# A nanobody against a helix and strand of an iron-only hydrogenase system regulator

The surface covered by this nanobody consisted of a helical stretch and a neighbouring strand on the iron-only hydrogenase system regulator from Bacillota. Every structure here was predicted, and each verdict on binding was computed from the modelled interface rather than measured.

Target sequence: MAQGIFVVGILVDDRANHGPEVQSVLTRFGSTILSRNGIPDPTRSRGIITVTMQSEREDSEKLAAELQGIEGVRARVIHLGDALN

Starting nanobody: QVQLVESGGGSVQAGGSLRLSCAASGSVSSISYMAWFRQAPGKGREGVAVIFRSGAYKDAVKGRFTISQDNAKNTLYLQMNSLKPEDTAMYYCAAVKESDDYSLDLDESEFDYWGQGTQVTVSS

Numbering runs sequentially along each chain, without an antibody scheme. The target's helical surface spanned Arg57 to Gly69, and its strand Arg74 to His79. The nanobody's CDR3 lay along the strand and reached onto the helix, which CDR1 and CDR2 also touched. Each variant altered the nanobody and was compared with the best design so far, the baseline.

## 1. Positions 100, 102 and 104

Threonine in place of Asp100, phenylalanine in place of Tyr102 and proline in place of Leu104, all in CDR3, together made predicted binding stronger. Thr100 kept the backbone hydrogen bond to target His79. Phe102 gave up the hydroxyl bond to target Ser60 but packed against it, still contacting Arg57, Glu61 and Val77. Where leucine had rested on target Ala65, proline also covered Ala64 and Gln68. Nearby, the binder's Ser103 traded its hydrogen bond to target Arg76 for bonds to Gln68 and the Ala75 backbone. Broader packing may have helped, though no single change could be credited. All three entered the baseline.

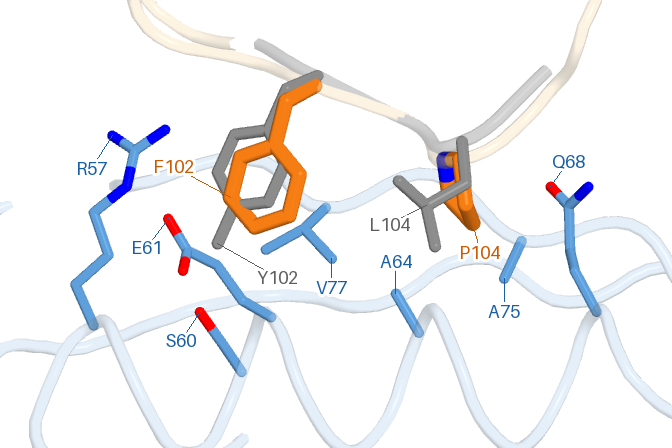
Phenylalanine in place of Tyr102 and proline in place of Leu104 near target Ser60, Ala64, Gln68 and Val77, with old side chains gray, new ones orange and target residues blue. Throughout, dashed lines are the polar contacts of just the one model drawn; the discussion ignores those that don't recur across predictions.

## 2. Position 58

Tyrosine in place of Lys58 in CDR2 was predicted to improve binding. Lysine had packed on target Gln68, and the ring extended that contact to Gly69. Glycine leaves the backbone exposed, so a flat ring probably suited this spot, even though the binder's Ser103 lost its bond to Gln68. Tyr58 was carried forward.

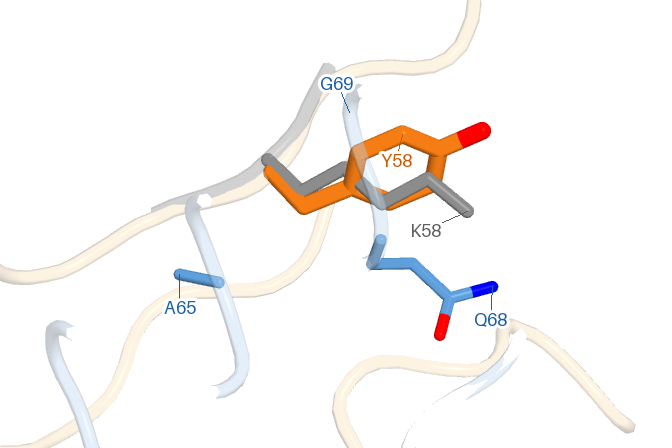
Tyrosine in place of Lys58 beside target Gln68 and Gly69.

## 3. Position 57

Phenylalanine in place of Tyr57 in CDR2 left predicted binding about the same. Either ring only grazed target Ala65, suggesting that the hydroxyl contributed little. The baseline kept tyrosine.

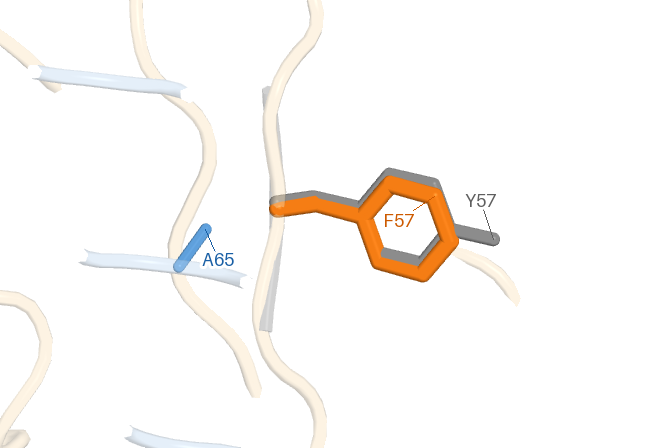
Phenylalanine in place of Tyr57 near target Ala65.

## 4. Positions 58 and 105

With asparagine in place of Tyr58 and glycine in place of Asp105, predicted binding was far weaker. No reliable pose emerged. Asparagine would cover less of target Gln68 and Gly69, while glycine might loosen CDR3 where aspartate had brushed Gln68 and Arg74. Neither was kept.

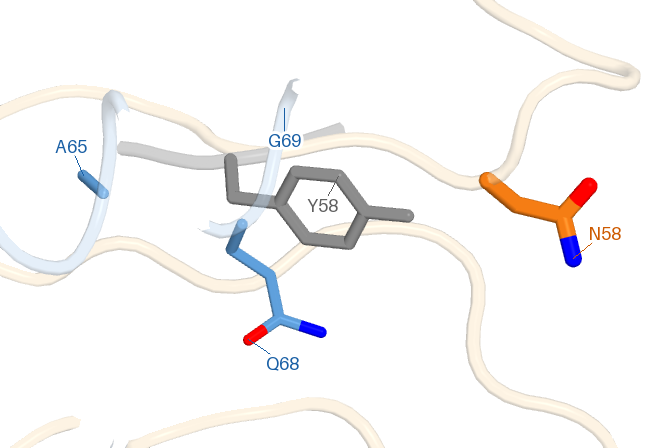
Asparagine in place of Tyr58, laid onto the earlier design's pose, with target Gln68 and Gly69.

## 5. Positions 99, 101 and 102

Tryptophan in place of both Ser99 and Asp101, with tyrosine in place of Phe102, was expected to hurt badly. The complex could not be modelled with confidence. Ser99 had only skimmed target Arg57, while Asp101 had formed a salt bridge with Arg76 and packed on Ile78. The starting design had accommodated Tyr102, so the bulky tryptophans were the likelier culprits. The baseline stood.

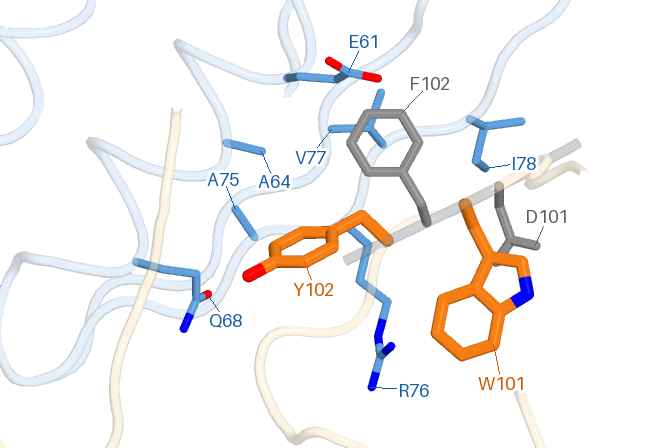
Tyrosine in place of Phe102 and tryptophan in place of Asp101, with target Glu61, Arg76, Val77 and Ile78.

## 6. Positions 53 and 57

Lysine in place of Arg53 and histidine in place of Tyr57 made little difference to predicted binding. Before and after, these CDR2 positions lay at the fringe, lightly touching target Glu61 and Ala65 respectively. Neither change was adopted.

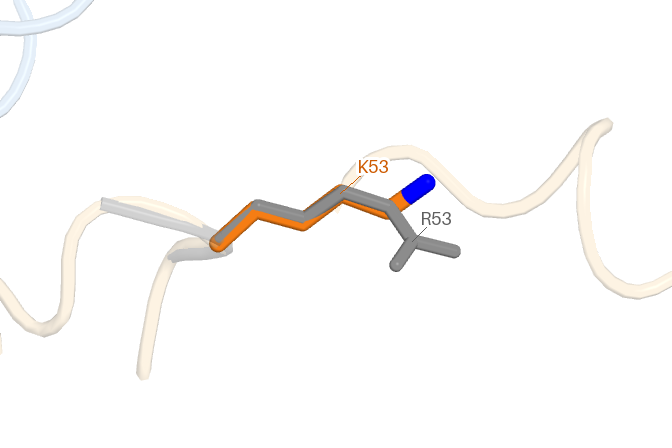
Lysine in place of Arg53, with no target residue close enough to be drawn.

## 7. Position 100

Serine in place of Thr100 was predicted to be roughly neutral. The hydrogen bond to target His79 survived, presumably because it joined backbone to backbone and needed no particular side chain. Threonine stayed.

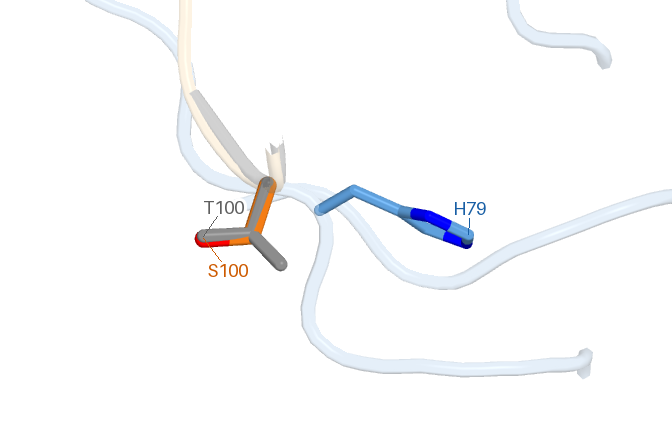
Serine in place of Thr100 beside target His79.

## 8. Position 101

With isoleucine in place of Asp101, predicted binding was essentially unchanged. The salt bridge to target Arg76 and the contact with Ile78 disappeared, but isoleucine packed against Arg76, and the binder's Phe102 reached target Phe6. The new packing may have offset the lost charge pair. Aspartate was retained.

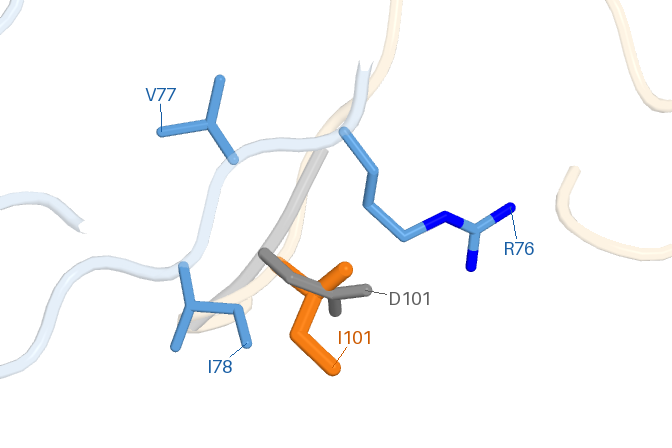
Isoleucine in place of Asp101 beside target Arg76, Val77 and Ile78.

## 9. Positions 54, 58 and 105

Histidine in place of Ser54, glutamine in place of Tyr58 and tyrosine in place of Asp105 were predicted to impair binding severely. The nanobody's placement became uncertain. Ser54 had nestled against target Glu58 and hydrogen-bonded to Glu61, where histidine might not fit. The ring over target Gly69 was also gone, and the rim near Arg74 gained bulk. The causes could not be separated, and all three were dropped.

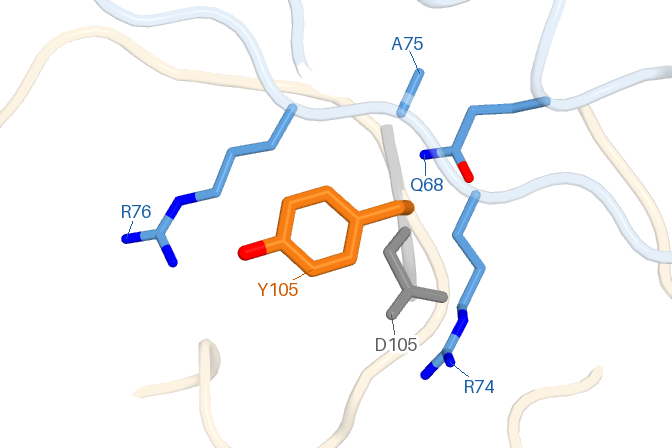
Tyrosine in place of Asp105 near target Gln68 and Arg74.

## 10. Position 102

Leucine in place of Phe102 made predicted binding much weaker. It kept the backbone bond to target Val77 and reached Phe6, but no longer packed on Ser60 or Glu61. Despite new hydrogen bonds elsewhere, the binder's Tyr58 left target Gly69, Pro104 left Ala65, and Glu98 lost its salt bridge to Arg57. The flat ring seemed to seat the whole interface, and it stayed.

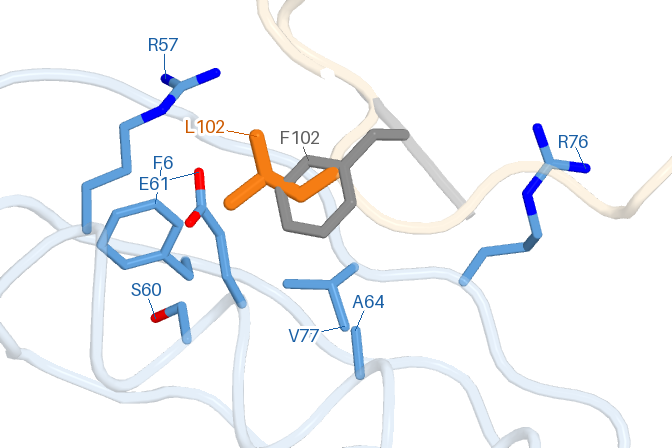
Leucine in place of Phe102 among target Phe6, Arg57, Ser60, Glu61 and Val77.

## 11. Positions 57, 101 and 103

Histidine in place of Tyr57, valine in place of Asp101 and asparagine in place of Ser103 were expected to hurt greatly. His57 still grazed target Ala65. Val101 lost the bridge to target Arg76 and only brushed Val77 and Ile78, while Asn103 packed on Arg76 without serine's bond to the Ala75 backbone. Several contacts with the helix also vanished. Since His57 had been tolerated earlier, the CDR3 changes looked more responsible. None was kept.

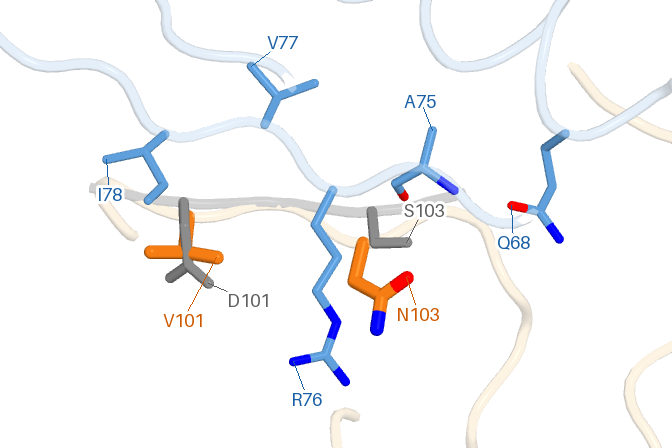
Asparagine in place of Ser103 and valine in place of Asp101, along target Ala75 to Ile78.

## 12. Positions 52 and 102

Predicted binding fell sharply with asparagine in place of Phe52 and isoleucine in place of Phe102. No dependable pose was found. Both rings, from CDR2 and CDR3, had packed on target Glu61, so removing them probably stripped much of the grip on the helix. Both were retained.

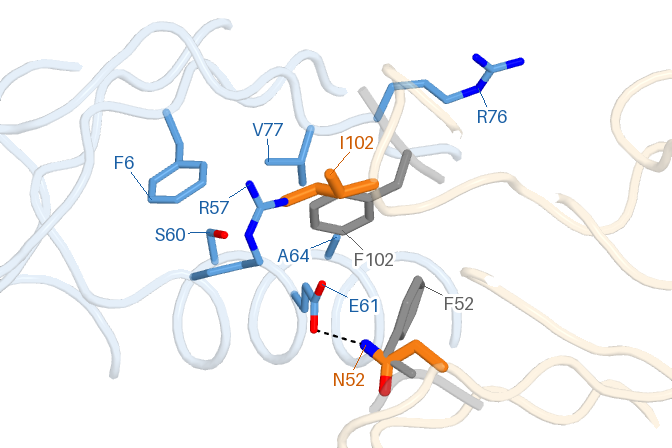
Isoleucine in place of Phe102 and asparagine in place of Phe52, with target Arg57, Glu61 and Val77.

## 13. Positions 57, 102 and 104

Serine in place of Tyr57, tryptophan in place of Phe102 and methionine in place of Pro104 left predicted binding far weaker. Ser57 remained peripheral. Trp102 reached target Phe6 but lost Ser60, and Met104 kept proline's packing partners while adding a backbone bond to Gln68. However, the binder's Glu98 and Ser103 lost their links to target Arg57 and Ala75. A larger ring or a more flexible loop may have shifted CDR3. The variant was set aside.

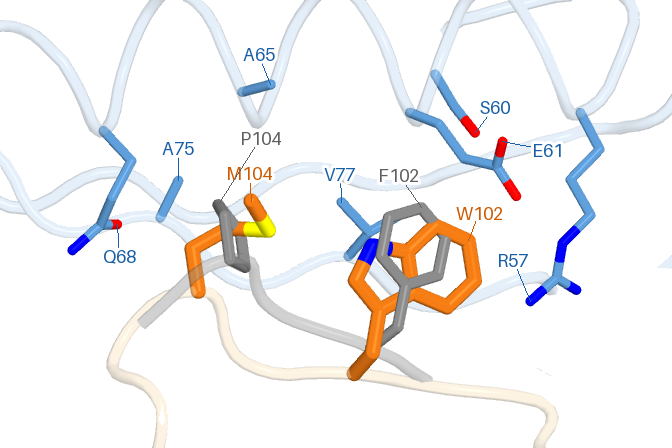
Tryptophan in place of Phe102 and methionine in place of Pro104, with target Ser60, Ala65, Gln68 and Val77.

## 14. Positions 101 and 103

Lysine in place of Asp101 with threonine in place of Ser103 was predicted to impair binding heavily. The model gave no trustworthy arrangement. Lysine would put a positive charge where aspartate had paired with target Arg76, and threonine's methyl group might crowd serine's bond to the Ala75 backbone. The baseline held.

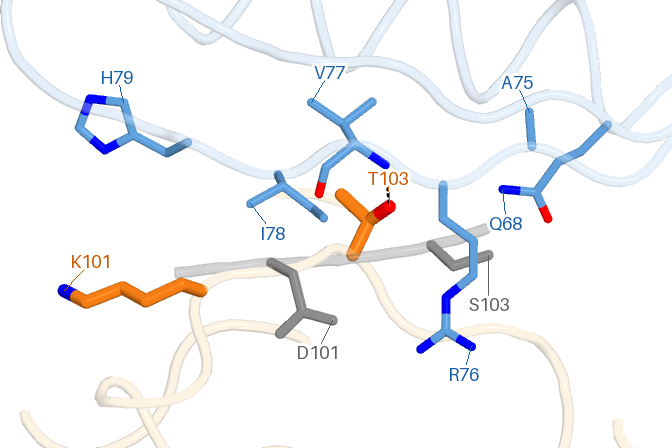
Threonine in place of Ser103 and lysine in place of Asp101 near target Ala75, Arg76 and Ile78.

## 15. Position 103

Isoleucine in place of Ser103 was by itself expected to hurt badly. The pose became unreliable. Serine had packed on target Arg76 and hydrogen-bonded to the Ala75 backbone, whereas isoleucine is larger and has no hydroxyl. Together with the asparagine and threonine variants, this suggested a tight site suited to a small polar residue. Serine stayed.

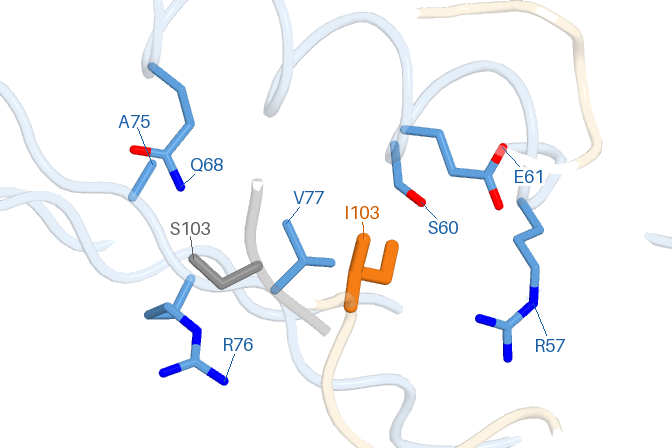
Isoleucine in place of Ser103 near target Gln68, Ala75 and Arg76.

## 16. Positions 54, 105 and 110

Aspartate in place of Ser54, glutamate in place of Asp105 and threonine in place of Glu110 made predicted binding much weaker. The docking was left unresolved. Asp54 would face the like charges of target Glu58 and Glu61, and Thr110 could not replace glutamate's salt bridge to Arg76. Either seemed costlier than lengthening the peripheral acid at 105. All were discarded.

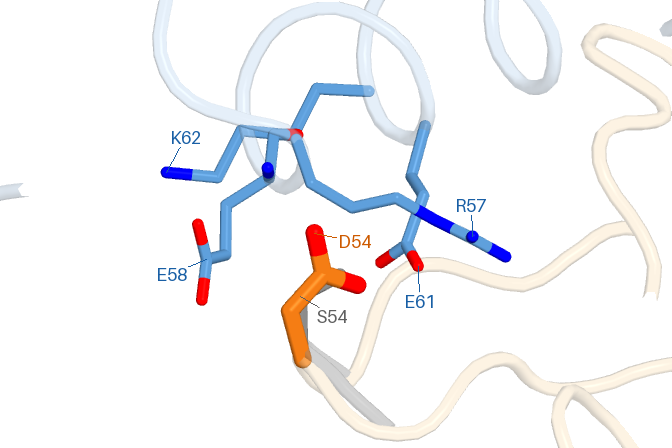
Aspartate in place of Ser54, laid onto the earlier design's pose, with target Glu58 and Glu61.

## 17. Positions 100 and 101

Aspartate in place of Thr100 and glutamate in place of Asp101 were predicted to improve binding. Asp100, the starting residue, kept the backbone bond to target His79, and Glu101 preserved the Arg76 bridge and Ile78 packing. The unchanged contacts did not explain the gain, though longer reach or added negative charge might have contributed. Both joined the baseline.

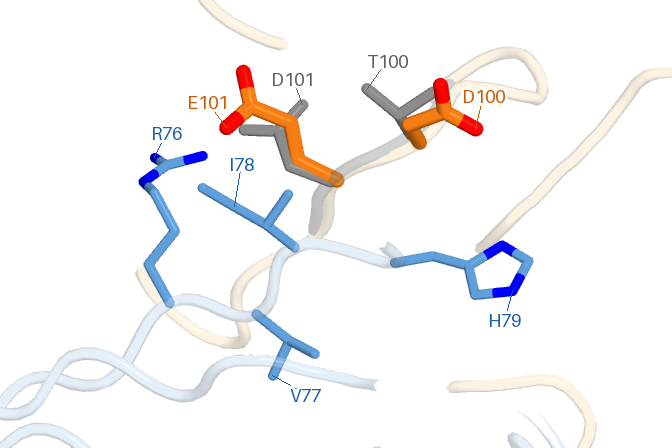
Glutamate in place of Asp101 and aspartate in place of Thr100, along target Arg76 to His79.

## 18. Positions 57, 98 and 105

Predicted binding was weaker with phenylalanine in place of Tyr57, arginine in place of Glu98 and lysine in place of Asp105. Phe57 again just touched target Ala65. Arg98 lost the salt bridge to target Arg57 and found no stable partner, while Lys105 brushed Gln68 but no longer Arg74. As Phe57 alone had been neutral, the charge reversals near target arginines were the probable cause. The baseline was unchanged.

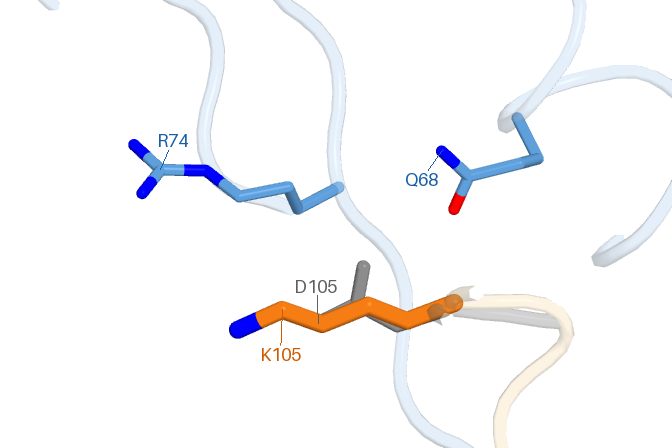
Lysine in place of Asp105 near target Gln68 and Arg74.

## 19. Positions 101 and 104

Glutamine in place of Glu101 and histidine in place of Pro104 were expected to hurt severely. No convincing pose remained. Glutamine removed the charge facing target Arg76, and histidine replaced the compact ring lying on Ala64, Ala65 and Gln68. Uncharged isoleucine had been tolerated at 101, which cast some suspicion on histidine. Neither was carried forward.

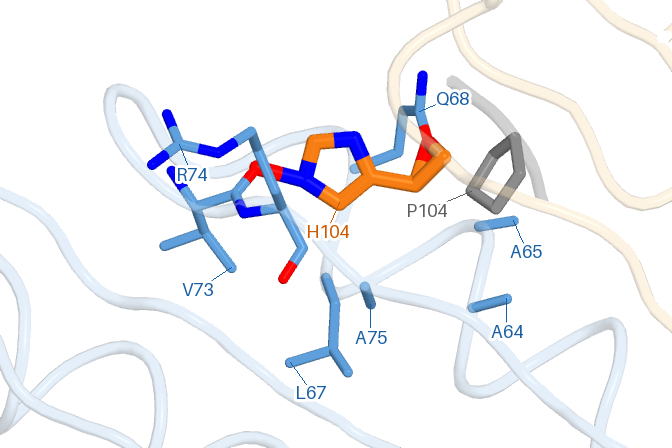
Histidine in place of Pro104 near target Ala64, Ala65 and Gln68.

## The resulting design

Variant 17 was the best overall, with a confidently modelled interface and far stronger predicted binding than the start. It differed from the starting nanobody by Tyr58, Glu101, Phe102 and Pro104.

Final sequence: QVQLVESGGGSVQAGGSLRLSCAASGSVSSISYMAWFRQAPGKGREGVAVIFRSGAYYDAVKGRFTISQDNAKNTLYLQMNSLKPEDTAMYYCAAVKESDEFSPDLDESEFDYWGQGTQVTVSS

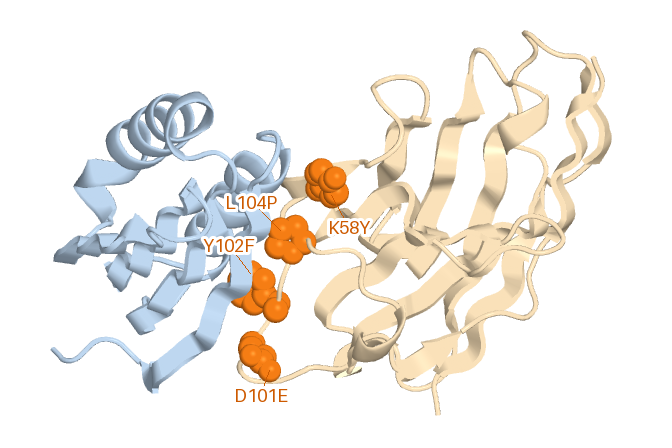
The whole final complex, with the target pale blue, the binder pale orange and side chains that differ from the start as orange spheres.

## What this target wants

The predictions favor a CDR3 that pairs its backbone with target Val77 and His79. Its core is phenylalanine at binder position 102, wedged between helix and strand, followed by a small serine at 103 bonded to target Ala75 and a compact proline at 104 against the helix. In CDR2, the models favor tyrosine at 58 over target Gln68 and Gly69, and retaining Phe52 and the small, neutral Ser54 against target Glu61.

Acidic binder residues suit the target's arginines, with Glu98 facing Arg57 and Glu101 and Glu110 facing Arg76, although isoleucine was tolerated at 101. Binder positions 53, 57 and 100 accepted some variation.

The predictions argue most directly against leucine at 102 and isoleucine at 103. Less certainly, because the changes came in groups, they discourage tryptophan in the CDR3 core, positive charge near the target's arginines, and an acid beside its helical glutamates.